Biochemist: The target is bacteriophage lambda head decoration protein D, from Cardiobacterium: MPQANILSLGINLKEAVKRGQLVSMTGELATTGSKEPIGVAQYDGKAGERIPAIALGLADITASGLAVGDGVKANAGNAEKATSTAEAFAFVHSVEGSRVEIFIK

The starting design is an 87-residue minibinder: GPVVLPLLFFNADLVRRIRRILKNMAANLPPARPLSPKERERLREEEEQLRQLLRLMAASPGFPPEAVRELERAFERLRRRREEAEA

Where do they meet?

Structural biologist: All structures and binding outcomes here are computed, not measured. The binder's helices lie against a site made mostly of strands, including the target's hydrophobic Leu7, Leu9, Met25, Leu56 and Phe103, and its Lys105. Each candidate changes the binder and is compared with the reference, the best design so far.

Biochemist: Pro6→Arg replaces a residue in the first helix that has no steady target contact. Should it count as a gain of binding?

Structural biologist: Yes, a gain is predicted, and it becomes the reference. Arg6 only grazes target His93 and Phe103, while binder Arg33 gains a hydrogen bond to the backbone of target Gly48. The benefit may come from removing proline, which fits poorly within helices.

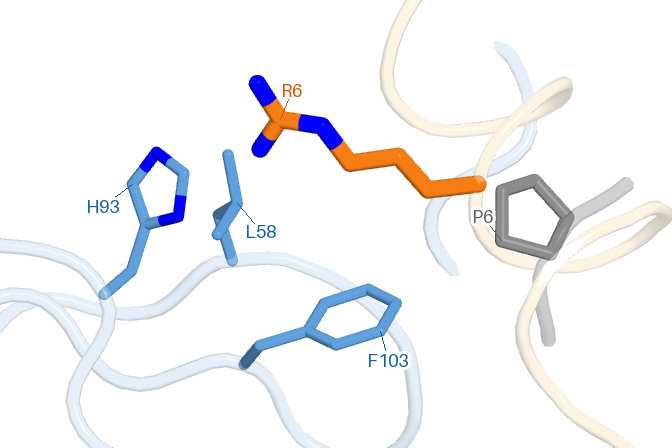
Pro6→Arg, with the old side chain gray, the new one orange, and target Leu58, His93 and Phe103 blue. The close-ups each come from a single predicted structure, whose polar contacts are dashed; some don't hold up in repeat predictions, and the text doesn't count them.

Biochemist: Binder Arg17, in the second helix, hydrogen-bonds to the backbone of target Ile38, Ala55 and Lys105 and rests against Leu56 and Lys105. Is Arg17→Met stronger, weaker or unchanged?

Structural biologist: Far weaker in the prediction, with no reliable bound arrangement. Methionine is long but uncharged, and its side chain cannot donate hydrogen bonds, so an anchor is probably lost.

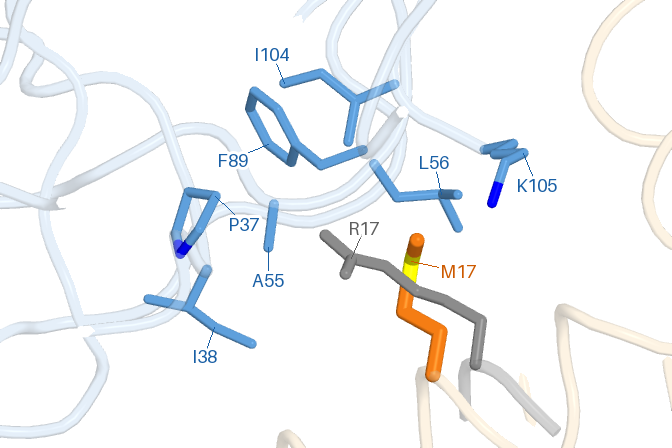
Arg17→Met beside target Ile38, Ala55, Leu56 and Lys105.

Biochemist: Arg6→Asp comes with Ile21→Thr. Arg6 grazes target His93 and Phe103, while Ile21, in the second helix, lies against target Leu7 and Leu9. Does this candidate bind less well than the reference?

Structural biologist: Yes, much less well as modelled, and it cannot be placed with confidence. Threonine may cover those leucines poorly, or aspartate may be unwelcome near Phe103. Their effects cannot be separated.

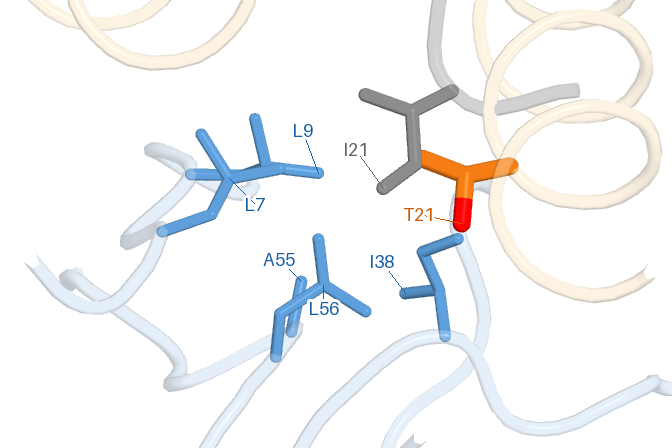
Ile21→Thr beside target Leu7, Leu9 and Ile38.

Biochemist: Arg17→Trp replaces the arginine bonded to the backbone of target Ile38, Ala55 and Lys105. Is it a stronger binder?

Structural biologist: No, it is predicted to be far weaker, with no dependable placement. The bulky, neutral ring probably cannot reproduce arginine's hydrogen bonds.

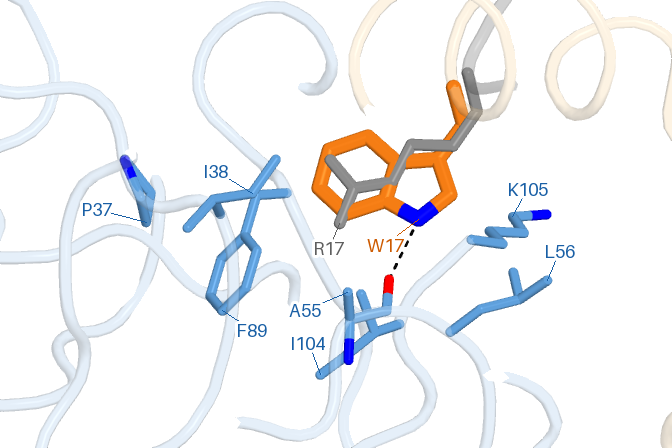
Arg17→Trp beside target Ile38, Ala55, Leu56 and Lys105.

Biochemist: Arg6→Lys changes the residue skimming target His93 and Phe103, and Gln52→Gly a third-helix residue with no lasting target contact. Is the pair expected to increase affinity?

Structural biologist: No, little difference is expected, so the reference stays. Lys6 meets target Phe103, and binder Val3 reaches target Ala4. Binder Phe10 replaces Asn11 against target Lys105. Neither Arg6 nor Gln52 seems essential.

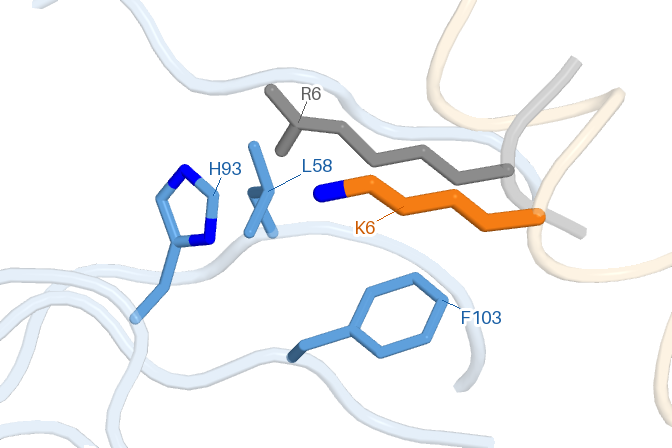
Arg6→Lys near target Leu58, His93 and Phe103.

Biochemist: Binder Leu14, in the second helix, sits against target Leu56. How is binding affected by Leu14→Phe?

Structural biologist: Very negatively, by the prediction, which yields no convincing complex. Both side chains are hydrophobic, so the likely trouble is fitting a rigid ring into a space suited to leucine.

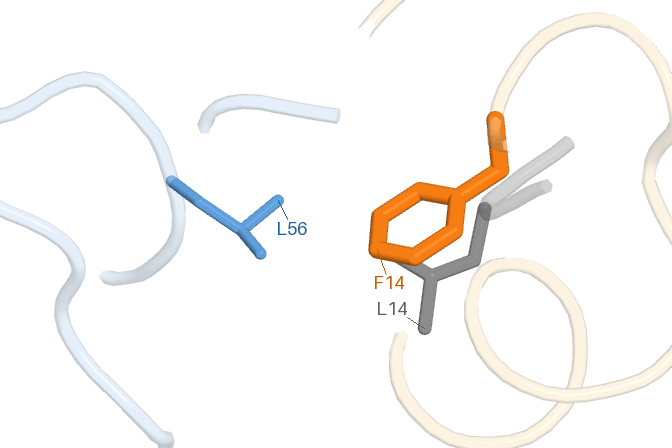
Leu14→Phe beside target Leu56.

Biochemist: Further along that helix, binder Asn24 touches target Met25. Is Asn24→Leu a gain-of-binding change?

Structural biologist: Yes, it gains predicted binding and is carried forward. Leu24 touches the same methionine, whose nonpolar side chain probably suits leucine better than a polar amide.

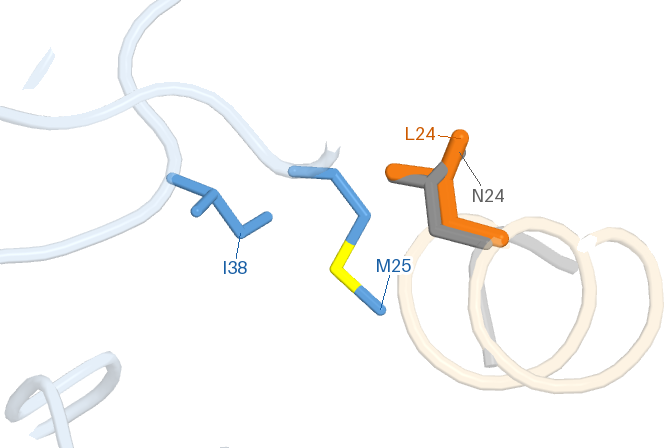
Asn24→Leu beside target Met25 and Ile38.

Biochemist: The binder's Leu7, in the first helix, nestles against target Ile6, Phe103 and Lys105. Where does Leu7→Ala fall: stronger, weaker or no change?

Structural biologist: Weaker, as computed. Ala7 keeps no steady target contact and is presumably too short to reach. A new contact between binder Leu24 and target Ile38 does not make up for it.

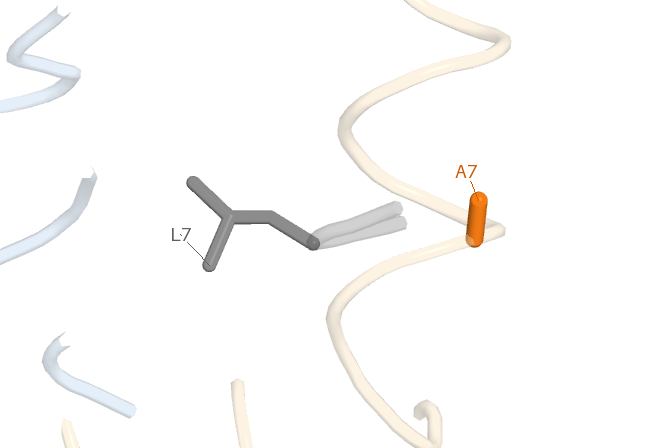
Leu7→Ala, with the old binder laid onto the new pose.

Biochemist: Leu7→Met replaces that same leucine against target Ile6, Phe103 and Lys105. Does it bind less well than the reference?

Structural biologist: Yes, it is predicted to bind less well. Met7 keeps those partners and adds target Leu56, so the contacts do not explain the loss. Holding a more flexible side chain still may carry a cost.

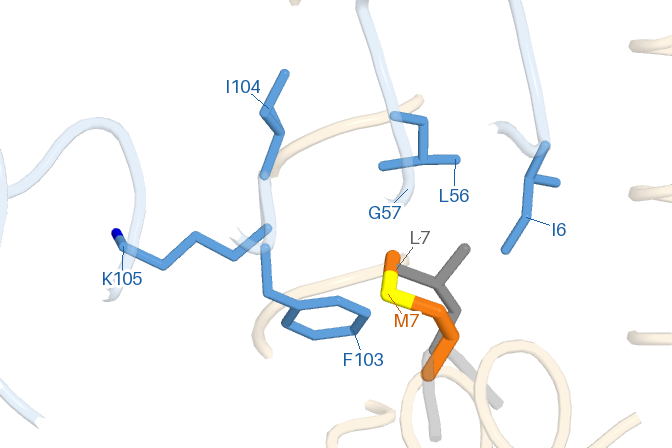
Leu7→Met among target Ile6, Leu56, Phe103 and Lys105.

Biochemist: Binder Leu53, in the third helix, leans on target Ile6. Does Leu53→Phe make a stronger binder?

Structural biologist: No, a far weaker one is predicted, although Phe53 touches both target Ile6 and Leu56. The ring may crowd the interface, but the contacts alone give no clear reason.

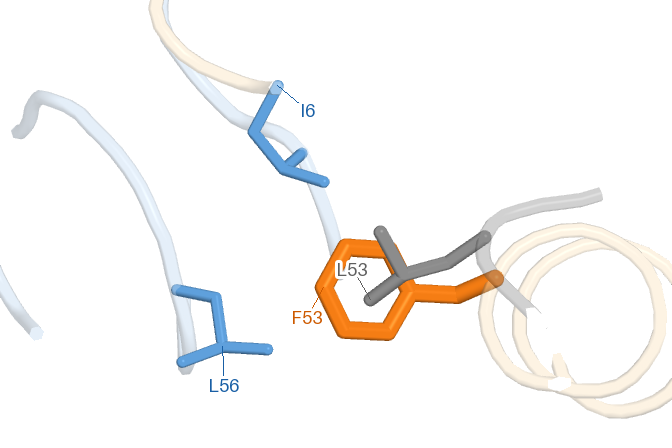
Leu53→Phe beside target Ile6 and Leu56.

Biochemist: At that same contact with target Ile6, is Leu53→Ile expected to raise affinity?

Structural biologist: No, a decrease is expected. Ile53 still meets target Ile6, but binder Arg33 loses its hydrogen bond to target Gly48. Isoleucine matches leucine in size and branches closer to the backbone, which suggests that shape matters here.

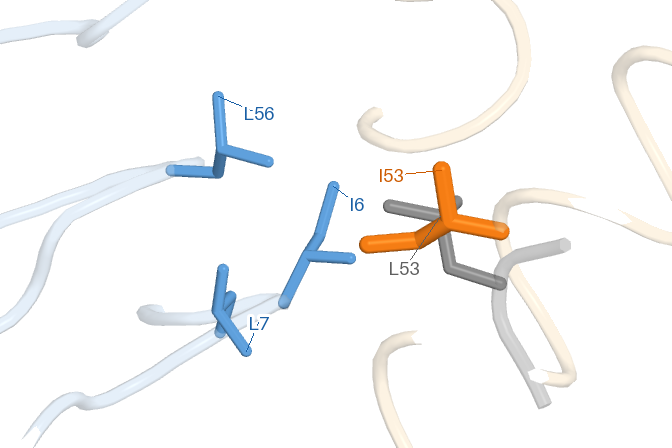
Leu53→Ile beside target Ile6, Leu7 and Leu56.

Biochemist: In the current reference, Arg17 bonds to the backbone of target Ile38 and Ala55 and touches Leu56. What does Arg17→Lys do to binding?

Structural biologist: It improves predicted binding and joins the reference. Lys17 hydrogen-bonds to the backbone of target Ala55 and Lys105 and lies against Leu56 and Lys105. Binder Arg20 reaches target Met25 and binder Gln49 bonds to the backbone of target Asn5, while binder Arg33 releases target Gly48. Unlike methionine or tryptophan, lysine keeps a positively charged hydrogen-bond donor, and its smaller tip may fit better than arginine's.

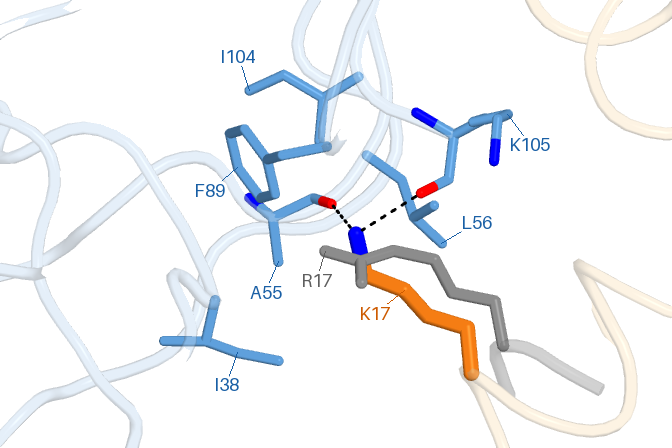
Arg17→Lys among target Ile38, Ala55, Leu56 and Lys105.

Biochemist: Its neighbour Ile18 just brushes target Leu56. Should Ile18→Phe be considered a gain?

Structural biologist: No, it is neutral in the prediction and is not kept. Phe18 has no steady target partner. Gains elsewhere, such as binder Phe10 against target Phe91, may offset losses, such as binder Ile21 against target Leu7.

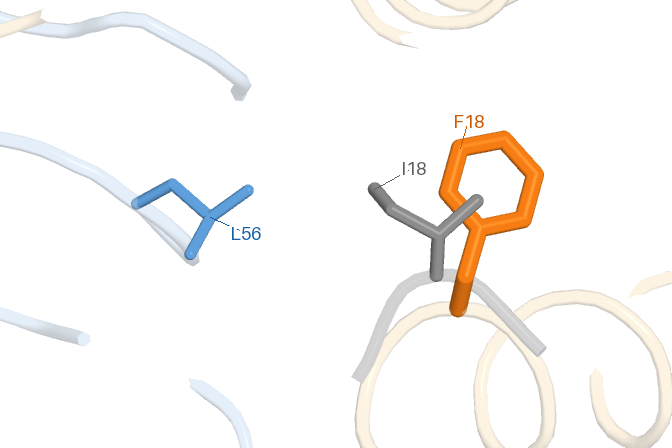
Ile18→Phe near target Leu56.

Biochemist: Binder Leu7 now contacts target Ile6, Leu56, Phe103 and Lys105. Would you class Leu7→Gln as stronger, weaker or unchanged?

Structural biologist: Much weaker, as modelled. Gln7 holds none of those contacts, and binder Val3 loses target Ala4, Ile6 and Gly57. A polar amide on this largely hydrophobic patch seems to loosen the first helix from the target.

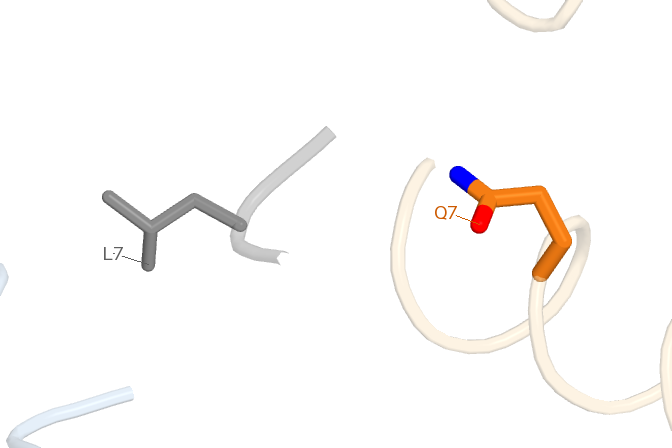
Leu7→Gln, with the old binder superimposed on the new pose.

Biochemist: Ile21→Trp and Leu24→Tyr come together. Ile21 touches target Leu7 and Leu9, and Leu24 touches target Met25. Does this candidate bind less well?

Structural biologist: No, about as well by prediction, and the reference stands. Both positions keep their partners. Trp21 adds target Ile38 and Ala55, while Tyr24 adds target Leu9, Ile11 and a hydrogen bond to the Asn12 backbone. Contacts also form with target Gly48 and Arg50, but binder Val3 and Phe10 lose some of theirs. The region apparently accepts large rings without a net benefit.

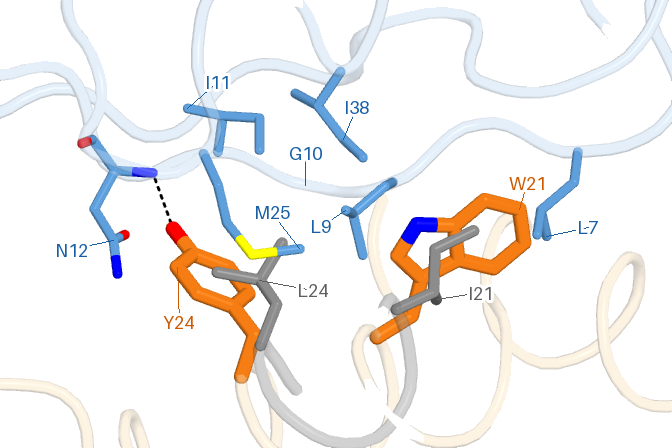
Ile21→Trp and Leu24→Tyr near target Leu7, Leu9, Ile11, Asn12, Met25 and Ile38.

Biochemist: Binder Arg6 now rests on target Phe103. Is the Arg6→Ala candidate a stronger binder?

Structural biologist: No, its computed binding is about the same, so Arg6 stays. Ala6 still touches target Phe103. This supports the idea that the earlier gain comes from losing proline rather than adding charge.

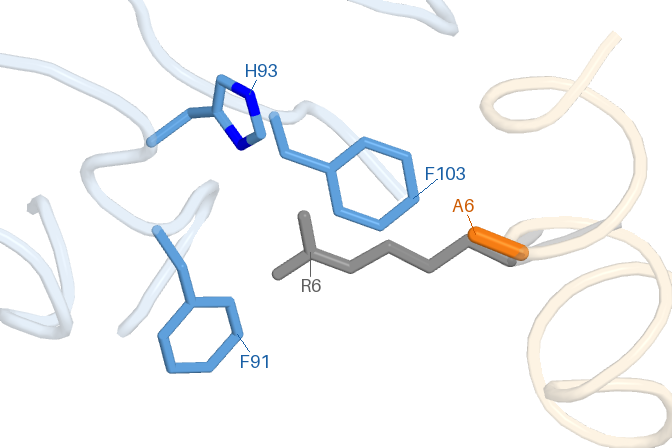
Arg6→Ala near target Phe91, His93 and Phe103.

Biochemist: Asp13→His is paired with Leu43→Gln. Asp13, in the second helix, forms a salt bridge with target Lys105, and Leu43, in the third, grazes target Arg50. Is affinity expected to increase?

Structural biologist: Yes, an increase is expected, and both changes are kept. His13 lies against target Lys105 and hydrogen-bonds to its backbone, while Gln43 still only grazes target Arg50. Other contacts shift: binder Ile21 trades target Leu7 for Ile38, for example, and binder Leu35 meets target Arg50. Lys105 ends the target chain shown, so removing a negative charge near its terminal carboxylate might help, but neither change can be credited alone.

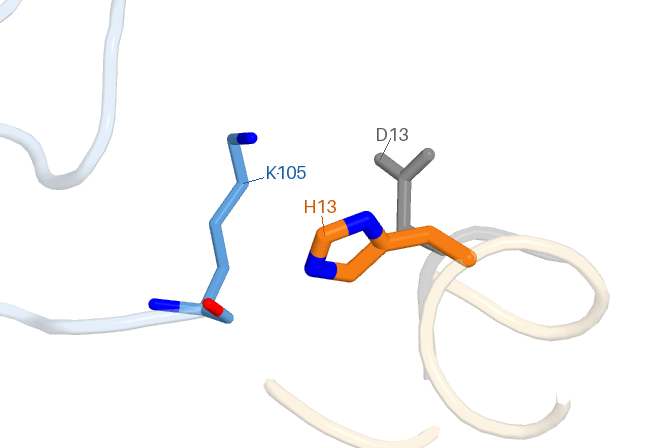
Asp13→His beside target Lys105.

Biochemist: With binder Leu7 still against target Ile6, Leu56, Phe103 and Lys105, how does Leu7→Phe affect binding?

Structural biologist: Negatively, in the prediction. Phe7 finds no stable contact, and binder Val3 and Arg6 lose contacts too, although binder Leu53 gains target Leu56. The ring is probably too bulky to sit where leucine does.

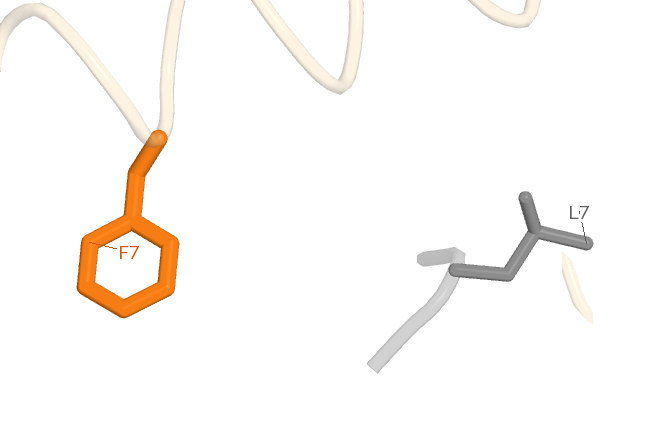
Leu7→Phe, with the old binder overlaid on the new pose.

Biochemist: Val3→Ala comes with Leu50→Met. Val3, in the first helix, touches target Ile6, Gly57, Leu58 and Phe103, and Leu50, in the third, touches target Leu7. Stronger, weaker or no change?

Structural biologist: Weaker binding is predicted. Met50 keeps its partner, but Ala3 has no steady one. Binder Arg6 loses target Phe103, and binder Leu7 loses target Ile6 and Leu56. That suggests a looser first helix, though either change could contribute.

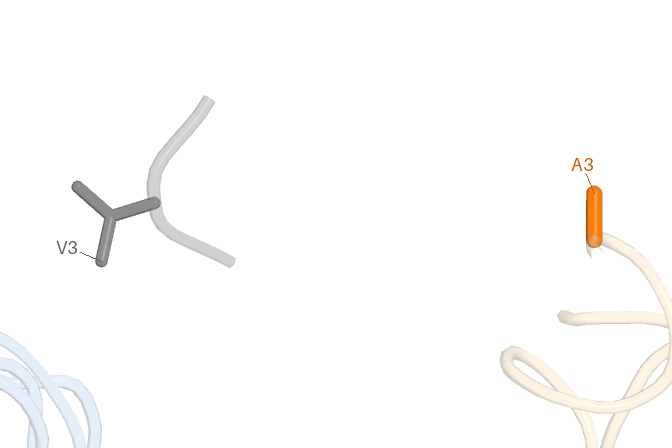
Val3→Ala, with the old binder laid onto the new pose.

Biochemist: Which design comes out best overall?

Structural biologist: The one carrying Pro6→Arg, Asp13→His, Arg17→Lys, Asn24→Leu and Leu43→Gln. It has a confidently modelled interface and is predicted to bind far better than the starting design. Its sequence is: GPVVLRLLFFNAHLVRKIRRILKLMAANLPPARPLSPKERERQREEEEQLRQLLRLMAASPGFPPEAVRELERAFERLRRRREEAEA

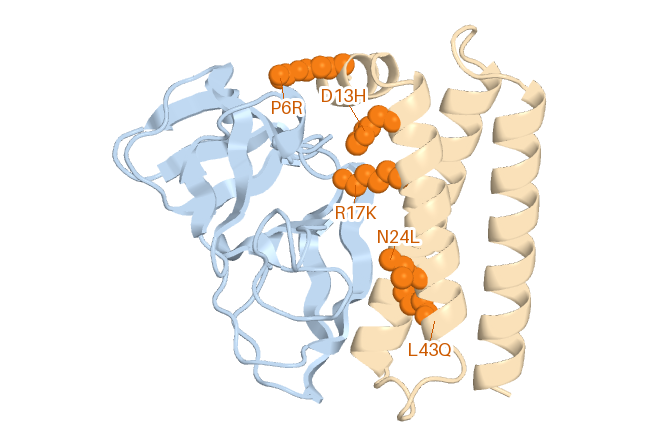
The whole final complex, with the target pale blue, the binder pale orange, and side chains that differ from the start as orange spheres.

Biochemist: So what does this target want from a binder?

Structural biologist: The predictions favor closely fitting aliphatic side chains over target Ile6, Leu56 and Phe103. That means leucine at binder positions 7, 14 and 53, and probably valine at 3. They also favor a positively charged donor at binder position 17, lysine above arginine, to reach the backbone of target Ala55 and Lys105.

Nearby, binder Ile21 and Leu24 give nonpolar cover to target Leu9, Ile38 and Met25, where larger rings are tolerated as a pair. Binder His13 and Gln43 are favored together. Binder Glu46 and Gln49 hydrogen-bond to the target backbone at Asn5, Ser8 and Gly10, though no candidate tests them.

In the binder, the predictions argue against proline at 6, neutral replacements at 17, the combination of Asp6 and Thr21, and phenylalanine at 7, 14 or 53. Small, polar or more flexible residues at 7 also fare worse, as does isoleucine at 53, so on this patch the shape of a side chain appears to matter more than how many target residues it touches.